The binder covered a surface of a bacterial thioesterase made up of an exposed strand edge, the helix beside it, a face of the sheet and nearby loops. All structures and outcomes described here were computed, and none came from a binding experiment.

Target sequence: MDAFGHVNNIVYFRYFETARIALFERVGFADTKASGGVGPILAATDCRFRVPVTYPDKVTAAAWIESLGEDEFVMGYAVFSHARNRVAAEGSGRIVAYDYTNHRKARLGGDLRRKLAALQLGA

Starting minibinder, 63 residues: QALRLRKVPPTPEDREAARKLLAEIDRRYGKLPKGPVLPGPDTDDESRMVPLTFQVDKDLLPQ

Computed backbone of the complex, before any changes:
């Protein structure tokens, strides 16, 4: 076994998380208080490993919206390896809008919904 | 063991990588056909995705 074979699988979830948070910041969903007590819950997430990422390398991680519902949405994630010139990993995350004050699902607000839709691919 | 991701400012090459990633995703999800007003390859595709670029360090590999 090559001890320098590839980046640890858990690291891909950290790339996804970083891109997810950046998306939340762009759409104004990163600060629950600024959203009236409504914030995200990551209800499910997955990763499919396509091509190992090795050292040295540079990667580009991205997040987008795959589908948009009334009180939840599905994000897509991908990690592109520059050294491999290929998509190395793909994933998804199901995000539920949650009212932390009243402890229940919340509807995606009109402004937030519009900003999320602007990041939707493959509609 | 601490997992530290090293985010770096994107270079022109990194911007091309984001375009390739978007094209790969579009092909996979069947984002076709584009209407008469739909953005082309010259559109700022980064505005429709949130790309971040990272340097892969040795610390990210097992032991």
């Amino acid at each position: 076994m090559d001890a320098f074979g590839h980046v640890n699988n858990i690291v891909y979830f950290r790339y996804f998380e970083t891109a997810r948070i950046a998306l939340f910041e762009r759409v104004g969903f990163a600060d629950t208080k600024a959203s009236g007590g409504v914030g995200p819950i990551l209800a499910a997430t997955d990763c499919r490993f396509r091509v190992p990422v090795t050292y040295p390398d540079k990667v580009t991680a991205a997040a987008w919206i795959e589908s948009l519902g009334e009180d939840e949405f599905v994000m897509g994630y991908a990690v592109f390896s520059h050294a491999r010139n290929r998509v190395a990993a793909e994933g998804s995350g199901r995000i539920v809008a949650y009212d932390y004050t009243n402890h229940r699902k919340a509807r995606l607000g009109g402004d937030l919904r519009r900003k999320l839709a602007a990041l939707q691919l493959g509609a | 063991q601490a997992l530290r991701l090293r985010k770096v400012p994107p270079t022109p090459e990194d911007r091309e990588a984001a375009r390739k990633l978007l094209a790969e995703i579009d092909r996979r999800y069947g984002k076709l056909p584009k209407g008469p007003v739909l953005p082309g390859p010259d559109t700022d595709d980064e505005s429709r995705m949130v790309p971040l670029t990272f340097q892969v360090d040795k610390d990210l590999l097992p032991q």

The binder's strand paired with the target's edge, placing Val50, Leu52 and Phe54 against the neighbouring helix, while the binder's own helix lay across the sheet. A script made each candidate from the incumbent, the best design so far. Residues below belong to the binder unless labelled as the target's.

## Candidate 1

With p.Leu52Gln and p.Lys58Val, predicted binding was weaker. Leu52 had rested against target Thr18 and Ala22, and Lys58 against target Tyr55. A polar amide may have suited the former patch poorly, but the candidate could not be placed reliably, leaving its contacts unknown.

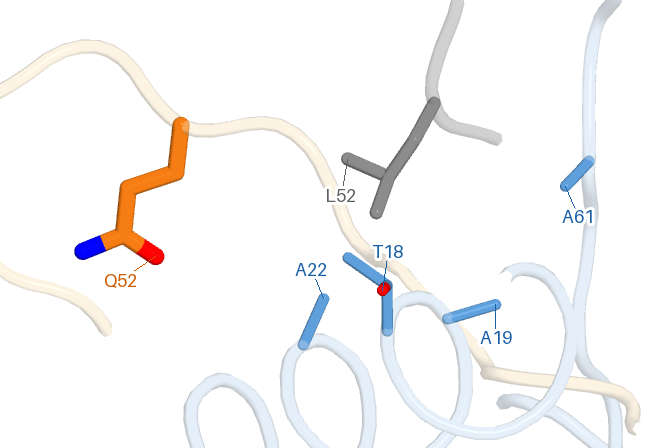
The p.Leu52Gln replacement overlaid on the earlier pose, with the old side chain gray, the new one orange and target Thr18, Ala19, Ala22 and Ala61 blue. These views use one predicted model apiece and draw its polar contacts as dashes; the text follows the consensus of the predictions, so the two can differ.

## Candidate 2

Predicted affinity increased greatly with p.Thr53Tyr and p.Pro62Ala, and this became the incumbent. Strand position 53 exchanged a hydrogen bond to target Thr60 for packing against it. In the tail, Pro62 had only grazed the target, whereas Ala62 met target Asn8 and formed a backbone hydrogen bond with target His6. Alanine has the backbone NH that proline lacks, which plausibly helped, though either replacement could have driven the gain.

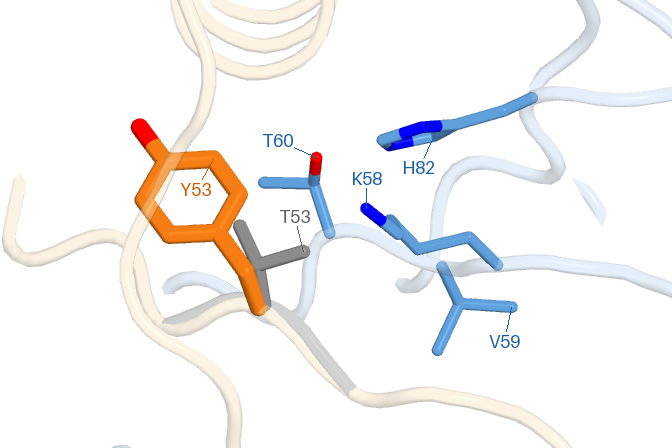
The p.Thr53Tyr replacement beside target Lys58, Val59, Thr60 and His82.

## Candidate 3

The pair p.Gly40Pro and p.Tyr53Ser was far inferior by the score. Ser53 hydrogen-bonded to target Thr60, loop position 40 lost a marginal contact with target Arg26, and Asp14 stopped packing against target Lys58 and His82. Losing the ring or stiffening the loop could have been responsible.

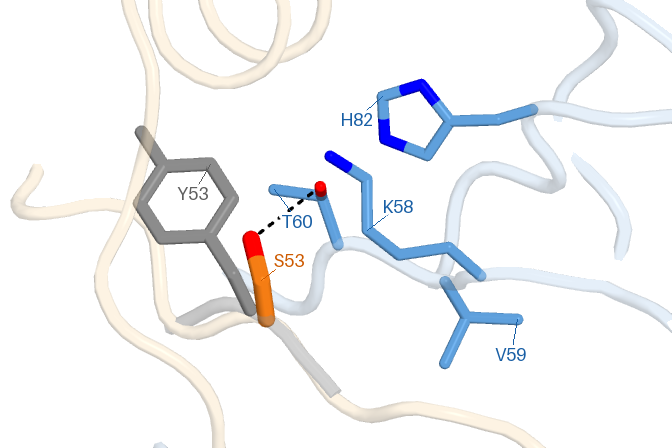
The p.Tyr53Ser replacement beside target Lys58, Val59, Thr60 and His82.

## Candidate 4

After p.Phe54Ala and p.Val56Lys, predicted binding was much weaker. Phe54 had filled the space among target Tyr15, Thr18, Val59 and Ala61, while Val56 had touched target Val53 and Asp57. No dependable pose emerged, but removing a ring from so nonpolar a pocket was a plausible cost.

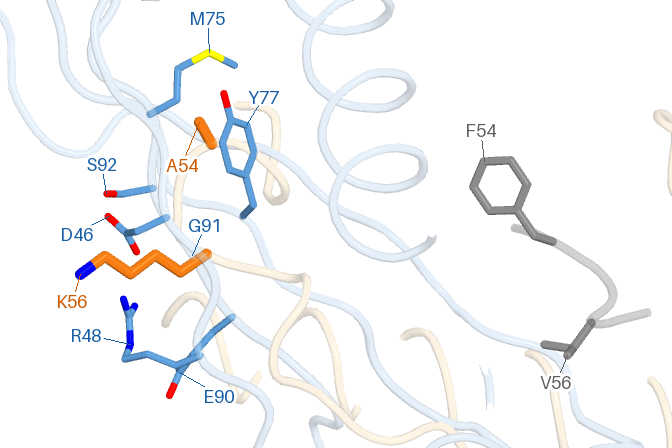
The p.Phe54Ala and p.Val56Lys replacements overlaid on the earlier pose, with target Asp46, Arg48, Met75, Tyr77 and Glu90.

## Candidate 5

Combining p.Val8Leu with p.Tyr53Met sharply decreased predicted affinity. Leu8 reached from its loop to target Lys58, and Met53 lay against target His82 instead of target Thr60. Asp14 lost its salt bridge to target Lys58 and its packing with target His82, suggesting that the new side chains had crowded it out.

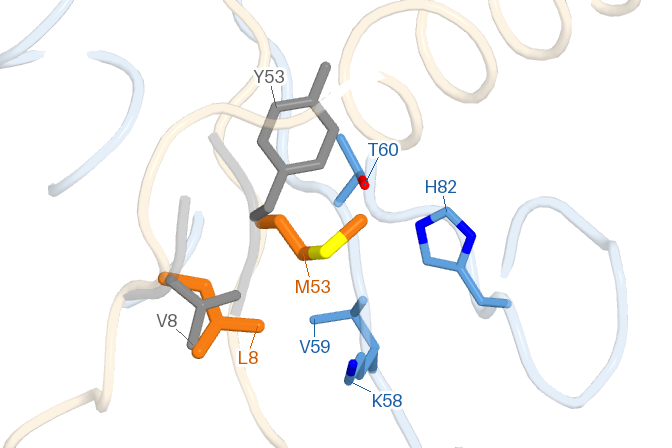
The p.Tyr53Met and p.Val8Leu replacements near target Lys58, Thr60 and His82.

## Candidate 6

The candidate carrying p.Lys31Pro and p.Pro51Phe was superior by the score and became the incumbent. Pro51 had only skimmed the target strand, whereas Phe51 covered target Thr60 and Ala62. Loop residue Pro31 made little contact, although nearby Tyr29 gained packing with target Glu66. Phenylalanine offers more surface and generally suits a strand better than proline, but its contribution was not isolated.

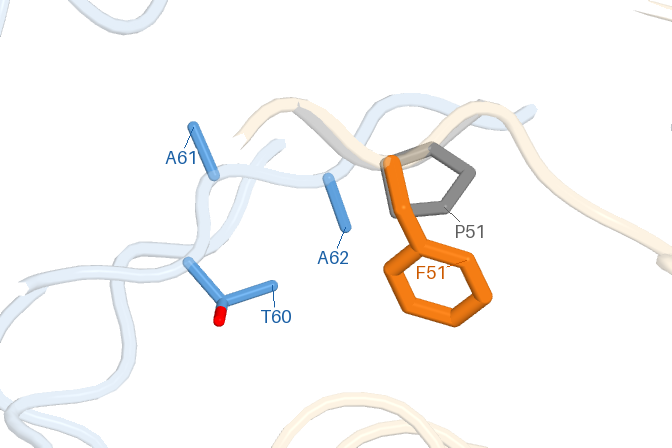
The p.Pro51Phe replacement beside target Thr60, Ala61 and Ala62.

## Candidate 7

Predicted affinity was essentially unchanged by p.Glu46Leu and p.Leu60Asp, so neither was kept. Loop position 46 had no lasting target contact in either form. Asp60 preserved leucine's backbone hydrogen bond with target Asn8 and its contact with target Val11, consistent with a tolerant site.

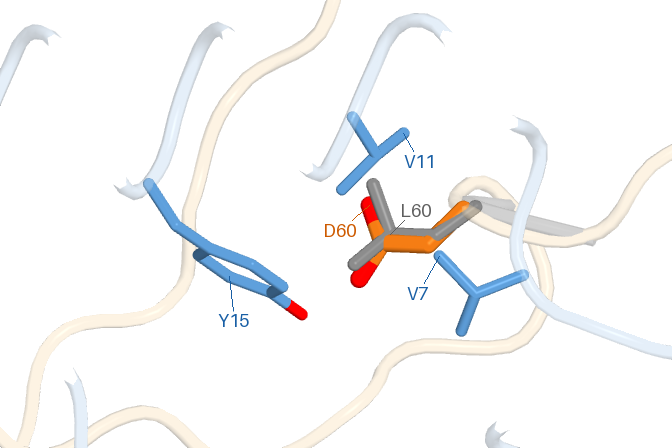
The p.Leu60Asp replacement near target Val7, Val11 and Tyr15.

## Candidate 8

Introducing p.Tyr53Ile and p.Ala62Pro weakened predicted binding. Ile53 touched target Lys58 and His82 as well as target Thr60, but restoring proline removed the tail's backbone bond with target His6. The broader contact at position 53 apparently could not make up for losing that bond, the ring or both.

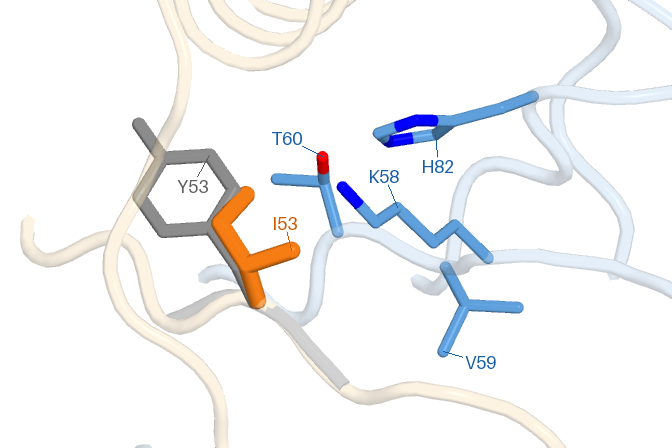
The p.Tyr53Ile replacement beside target Lys58, Val59, Thr60 and His82.

## Candidate 9

With p.Lys20Phe and p.Lys58Trp, the design was far inferior by the score. Helix residue Phe20 still met target Phe80 but could not make lysine's hydrogen bond to target Asn85. Trp58 kept the loop's contact with target Tyr55 and added target Gly5. Asp14 also lost its hydrogen bond to target His82, so polar losses may have outweighed the added aromatic surface.

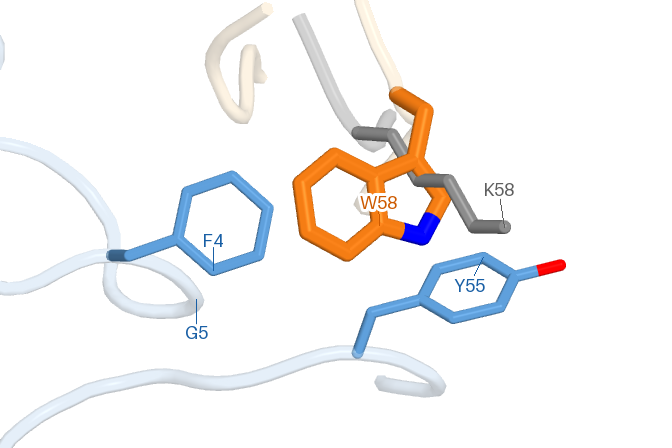
The p.Lys58Trp replacement near target Phe4, Gly5 and Tyr55.

## Candidate 10

The replacements p.Asp14Tyr and p.Leu60Val left predicted binding about level, and the incumbent stayed. Tyr14 lay against target Lys58 and His82 without aspartate's salt bridge and hydrogen bond. Its helix neighbour Glu13 took over both, probably cushioning the loss, while Val60 kept leucine's contacts.

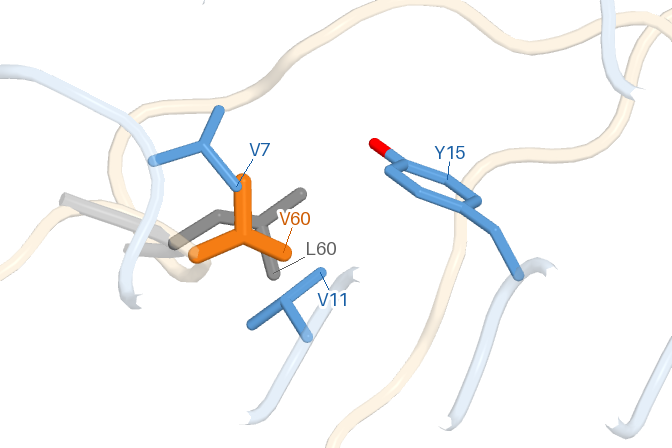
The p.Leu60Val replacement near target Val7, Val11 and Tyr15.

## Candidate 11

Predicted affinity decreased steeply with p.Leu5Phe and p.Lys20Phe. In the N-terminal loop, Phe5 retained target Arg14 and Tyr15 as partners and added target Val11. Phe20 again lacked the bond to target Asn85. This repetition cast suspicion on Phe20, although it had not been tested alone.

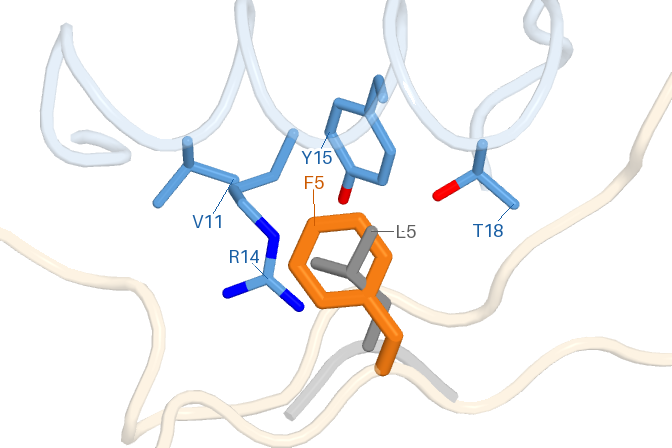
The p.Leu5Phe replacement beside target Val11, Arg14, Tyr15 and Thr18.

## Candidate 12

Together, p.Pro31Arg and p.Val50Tyr gave weaker predicted binding. Tyr50 gained a hydrogen bond to target Arg26 but lost valine's contact with target Leu23, perhaps because the ring could not sit as deeply. Arg31 remained peripheral, while Ile25 and Tyr29 lost packing with target Leu121 and Glu66, respectively.

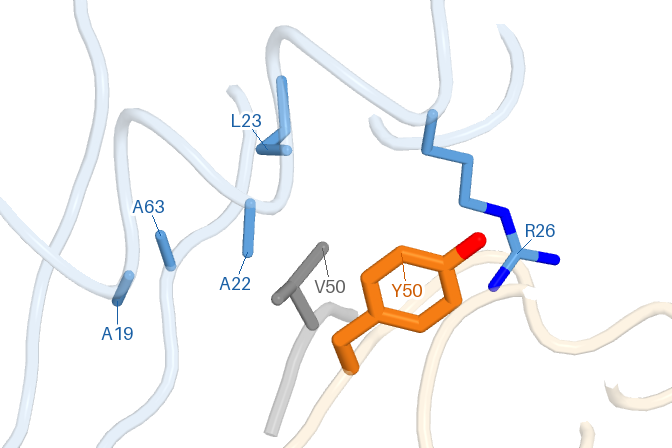
The p.Val50Tyr replacement among target Ala19, Ala22, Leu23, Arg26 and Ala63.

## Candidate 13

The combination of p.Leu52Arg and p.Lys58Pro was inferior by the score. Arg52 kept the backbone pairing with target Ala61 but lost contact with target Ala19, while Pro58 still met target Tyr55. A long, charged side chain probably matched the small, uncharged residues of the target helix less well than leucine.

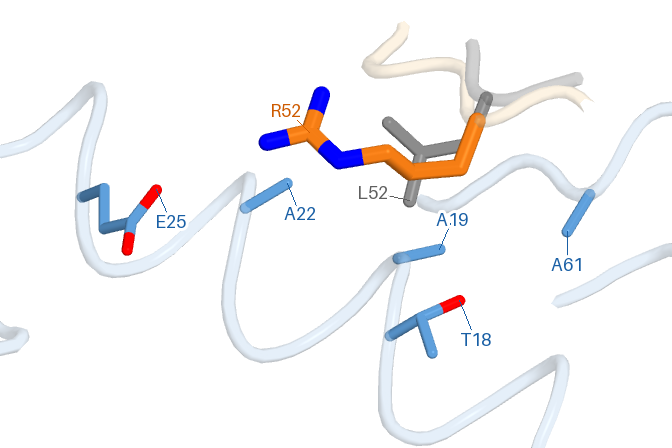
The p.Leu52Arg replacement near target Thr18, Ala19, Ala22, Glu25 and Ala61.

## Candidate 14

Predicted binding became much weaker with p.Phe54Val and p.Ala62Leu. Val54 kept its backbone bond and still touched target Tyr15, but no longer packed against target Thr18, Val59 or Ala61. Since Leu62 reproduced alanine's contacts, an underfilled pocket was the likelier explanation.

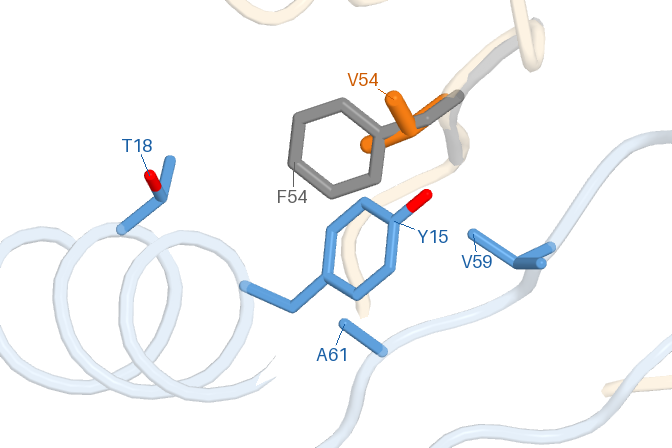
The p.Phe54Val replacement among target Tyr15, Thr18, Val59 and Ala61.

## Candidate 15

Pairing p.Leu52Phe with p.Tyr53Thr decreased predicted affinity. Phe52 had the same partners as leucine, while Thr53 returned to touching target Lys58 and hydrogen-bonding with target Thr60. The result fitted a preference for tyrosine at position 53, though extra bulk at 52 could also have mattered.

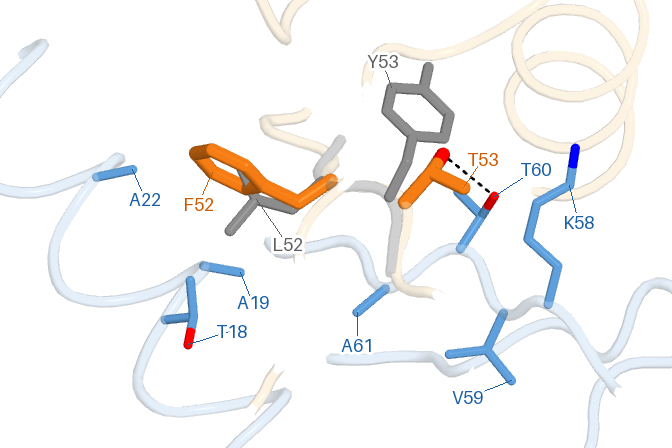
The p.Leu52Phe and p.Tyr53Thr replacements near target Thr18, Ala19, Ala22, Lys58 and Thr60.

## Candidate 16

The design with p.Asp14Ser and p.Leu52Trp was far inferior by the score. Ser14 lost the salt bridge to target Lys58 and the hydrogen bond to target His82. Trp52 kept contact with target Thr18 but not target Ala19 or Ala22, suggesting that it was too large to settle against the helix.

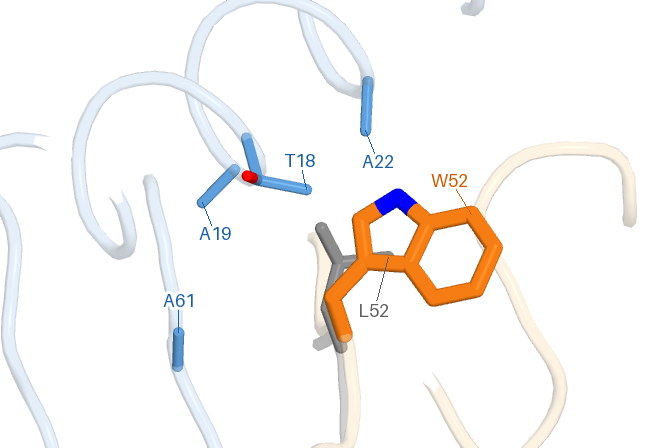
The p.Leu52Trp replacement beside target Thr18, Ala19, Ala22 and Ala61.

## Candidate 17

Following p.Tyr29Val and p.Val50Asp, predicted affinity decreased greatly. Helix residue Tyr29 had engaged target Trp64 and Glu66, and Val50 had nestled among target Ala22, Leu23 and Arg26. The new pose was too uncertain to interpret, but burying a carboxylate and removing aromatic packing were both plausible penalties.

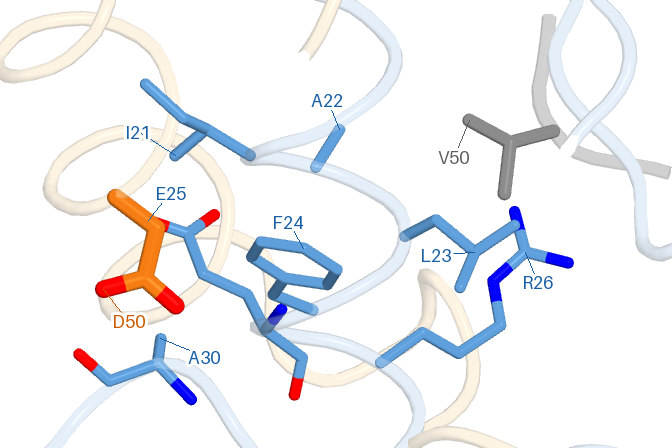
The p.Val50Asp replacement overlaid on the earlier pose, near target Ala22, Leu23, Glu25 and Arg26.

## Candidate 18

With p.Arg48Gly and p.Leu60Asp, predicted binding was stronger, and both were carried forward. Arg48 had only brushed target Leu119 and Leu121, whereas the Gly48 backbone hydrogen-bonded to target Arg26. Tyr29 switched its hydrogen bond from target Glu66 to target Glu90, and both it and Pro31 gained backbone bonds with target Gly122. Asp60 kept the existing contacts and had been part of a neutral pair in candidate 7, so a more flexible loop at glycine was the likelier, though unproven, cause.

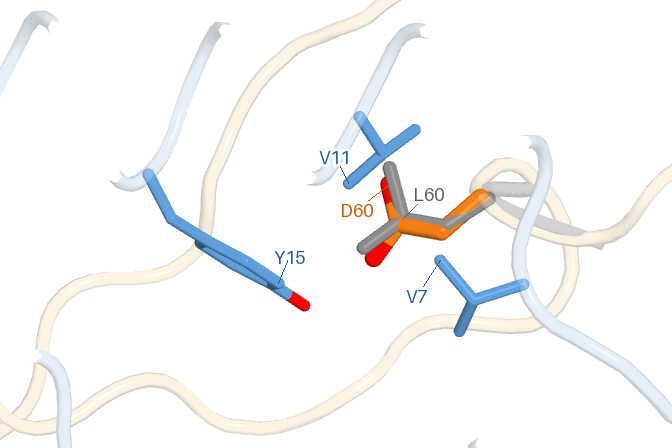
The p.Leu60Asp replacement beside target Val7, Val11 and Tyr15.

## Candidate 19

The replacements p.Ile25Arg and p.Tyr29His made predicted binding much weaker. On the binder helix, Arg25 stayed against target Trp64 and added a salt bridge to target Glu66. His29, however, lost tyrosine's packing with target Trp64 and its bonds to target Glu90 and Gly122, and Pro31 also released target Gly122. The new charge pair apparently did not compensate for that network.

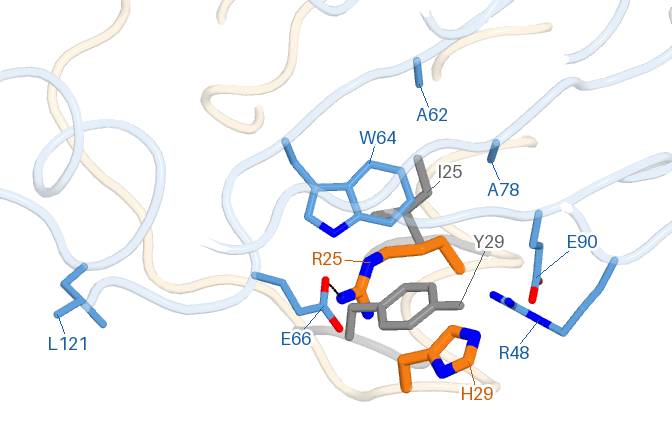
The p.Tyr29His and p.Ile25Arg replacements near target Trp64, Glu66, Glu90 and Leu121.

## The resulting design

Candidate 18 was the best overall and far superior to the start by the score. It carried p.Lys31Pro, p.Arg48Gly, p.Pro51Phe, p.Thr53Tyr, p.Leu60Asp and p.Pro62Ala.

Final sequence: QALRLRKVPPTPEDREAARKLLAEIDRRYGPLPKGPVLPGPDTDDESGMVFLYFQVDKDDLAQ

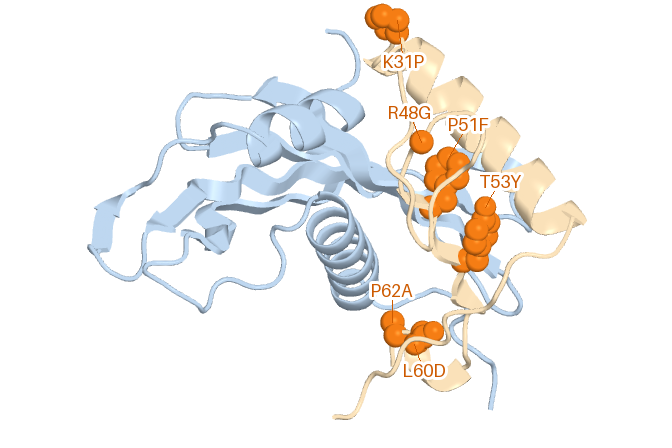
The whole final complex, with the target pale blue, the binder pale orange and side chains that differ from the start as orange spheres.

Because replacements came in pairs, preferences at single positions remained inferences. The predictions favored a binder strand paired with the target's edge and carrying nonpolar side chains of matched size: compact Val50 against target Leu23, medium Leu52 against target Thr18, Ala19 and Ala22, and aromatic Phe54 in the pocket by target Tyr15. On the strand's other face, they favored rings at 51 and 53 over target Thr60.

Around that core, the favored helix offered an acid at or beside position 14 to target Lys58, Lys20 to target Asn85, and Tyr29 to target Trp64 and Glu90. The favored loops made backbone hydrogen bonds through Gly48 and Ala62, while position 60 tolerated leucine, valine or aspartate. The predictions argued against polar or oversized side chains at 50 and 52, smaller ones at 29, 53 and 54, phenylalanine at 20 and proline at 62.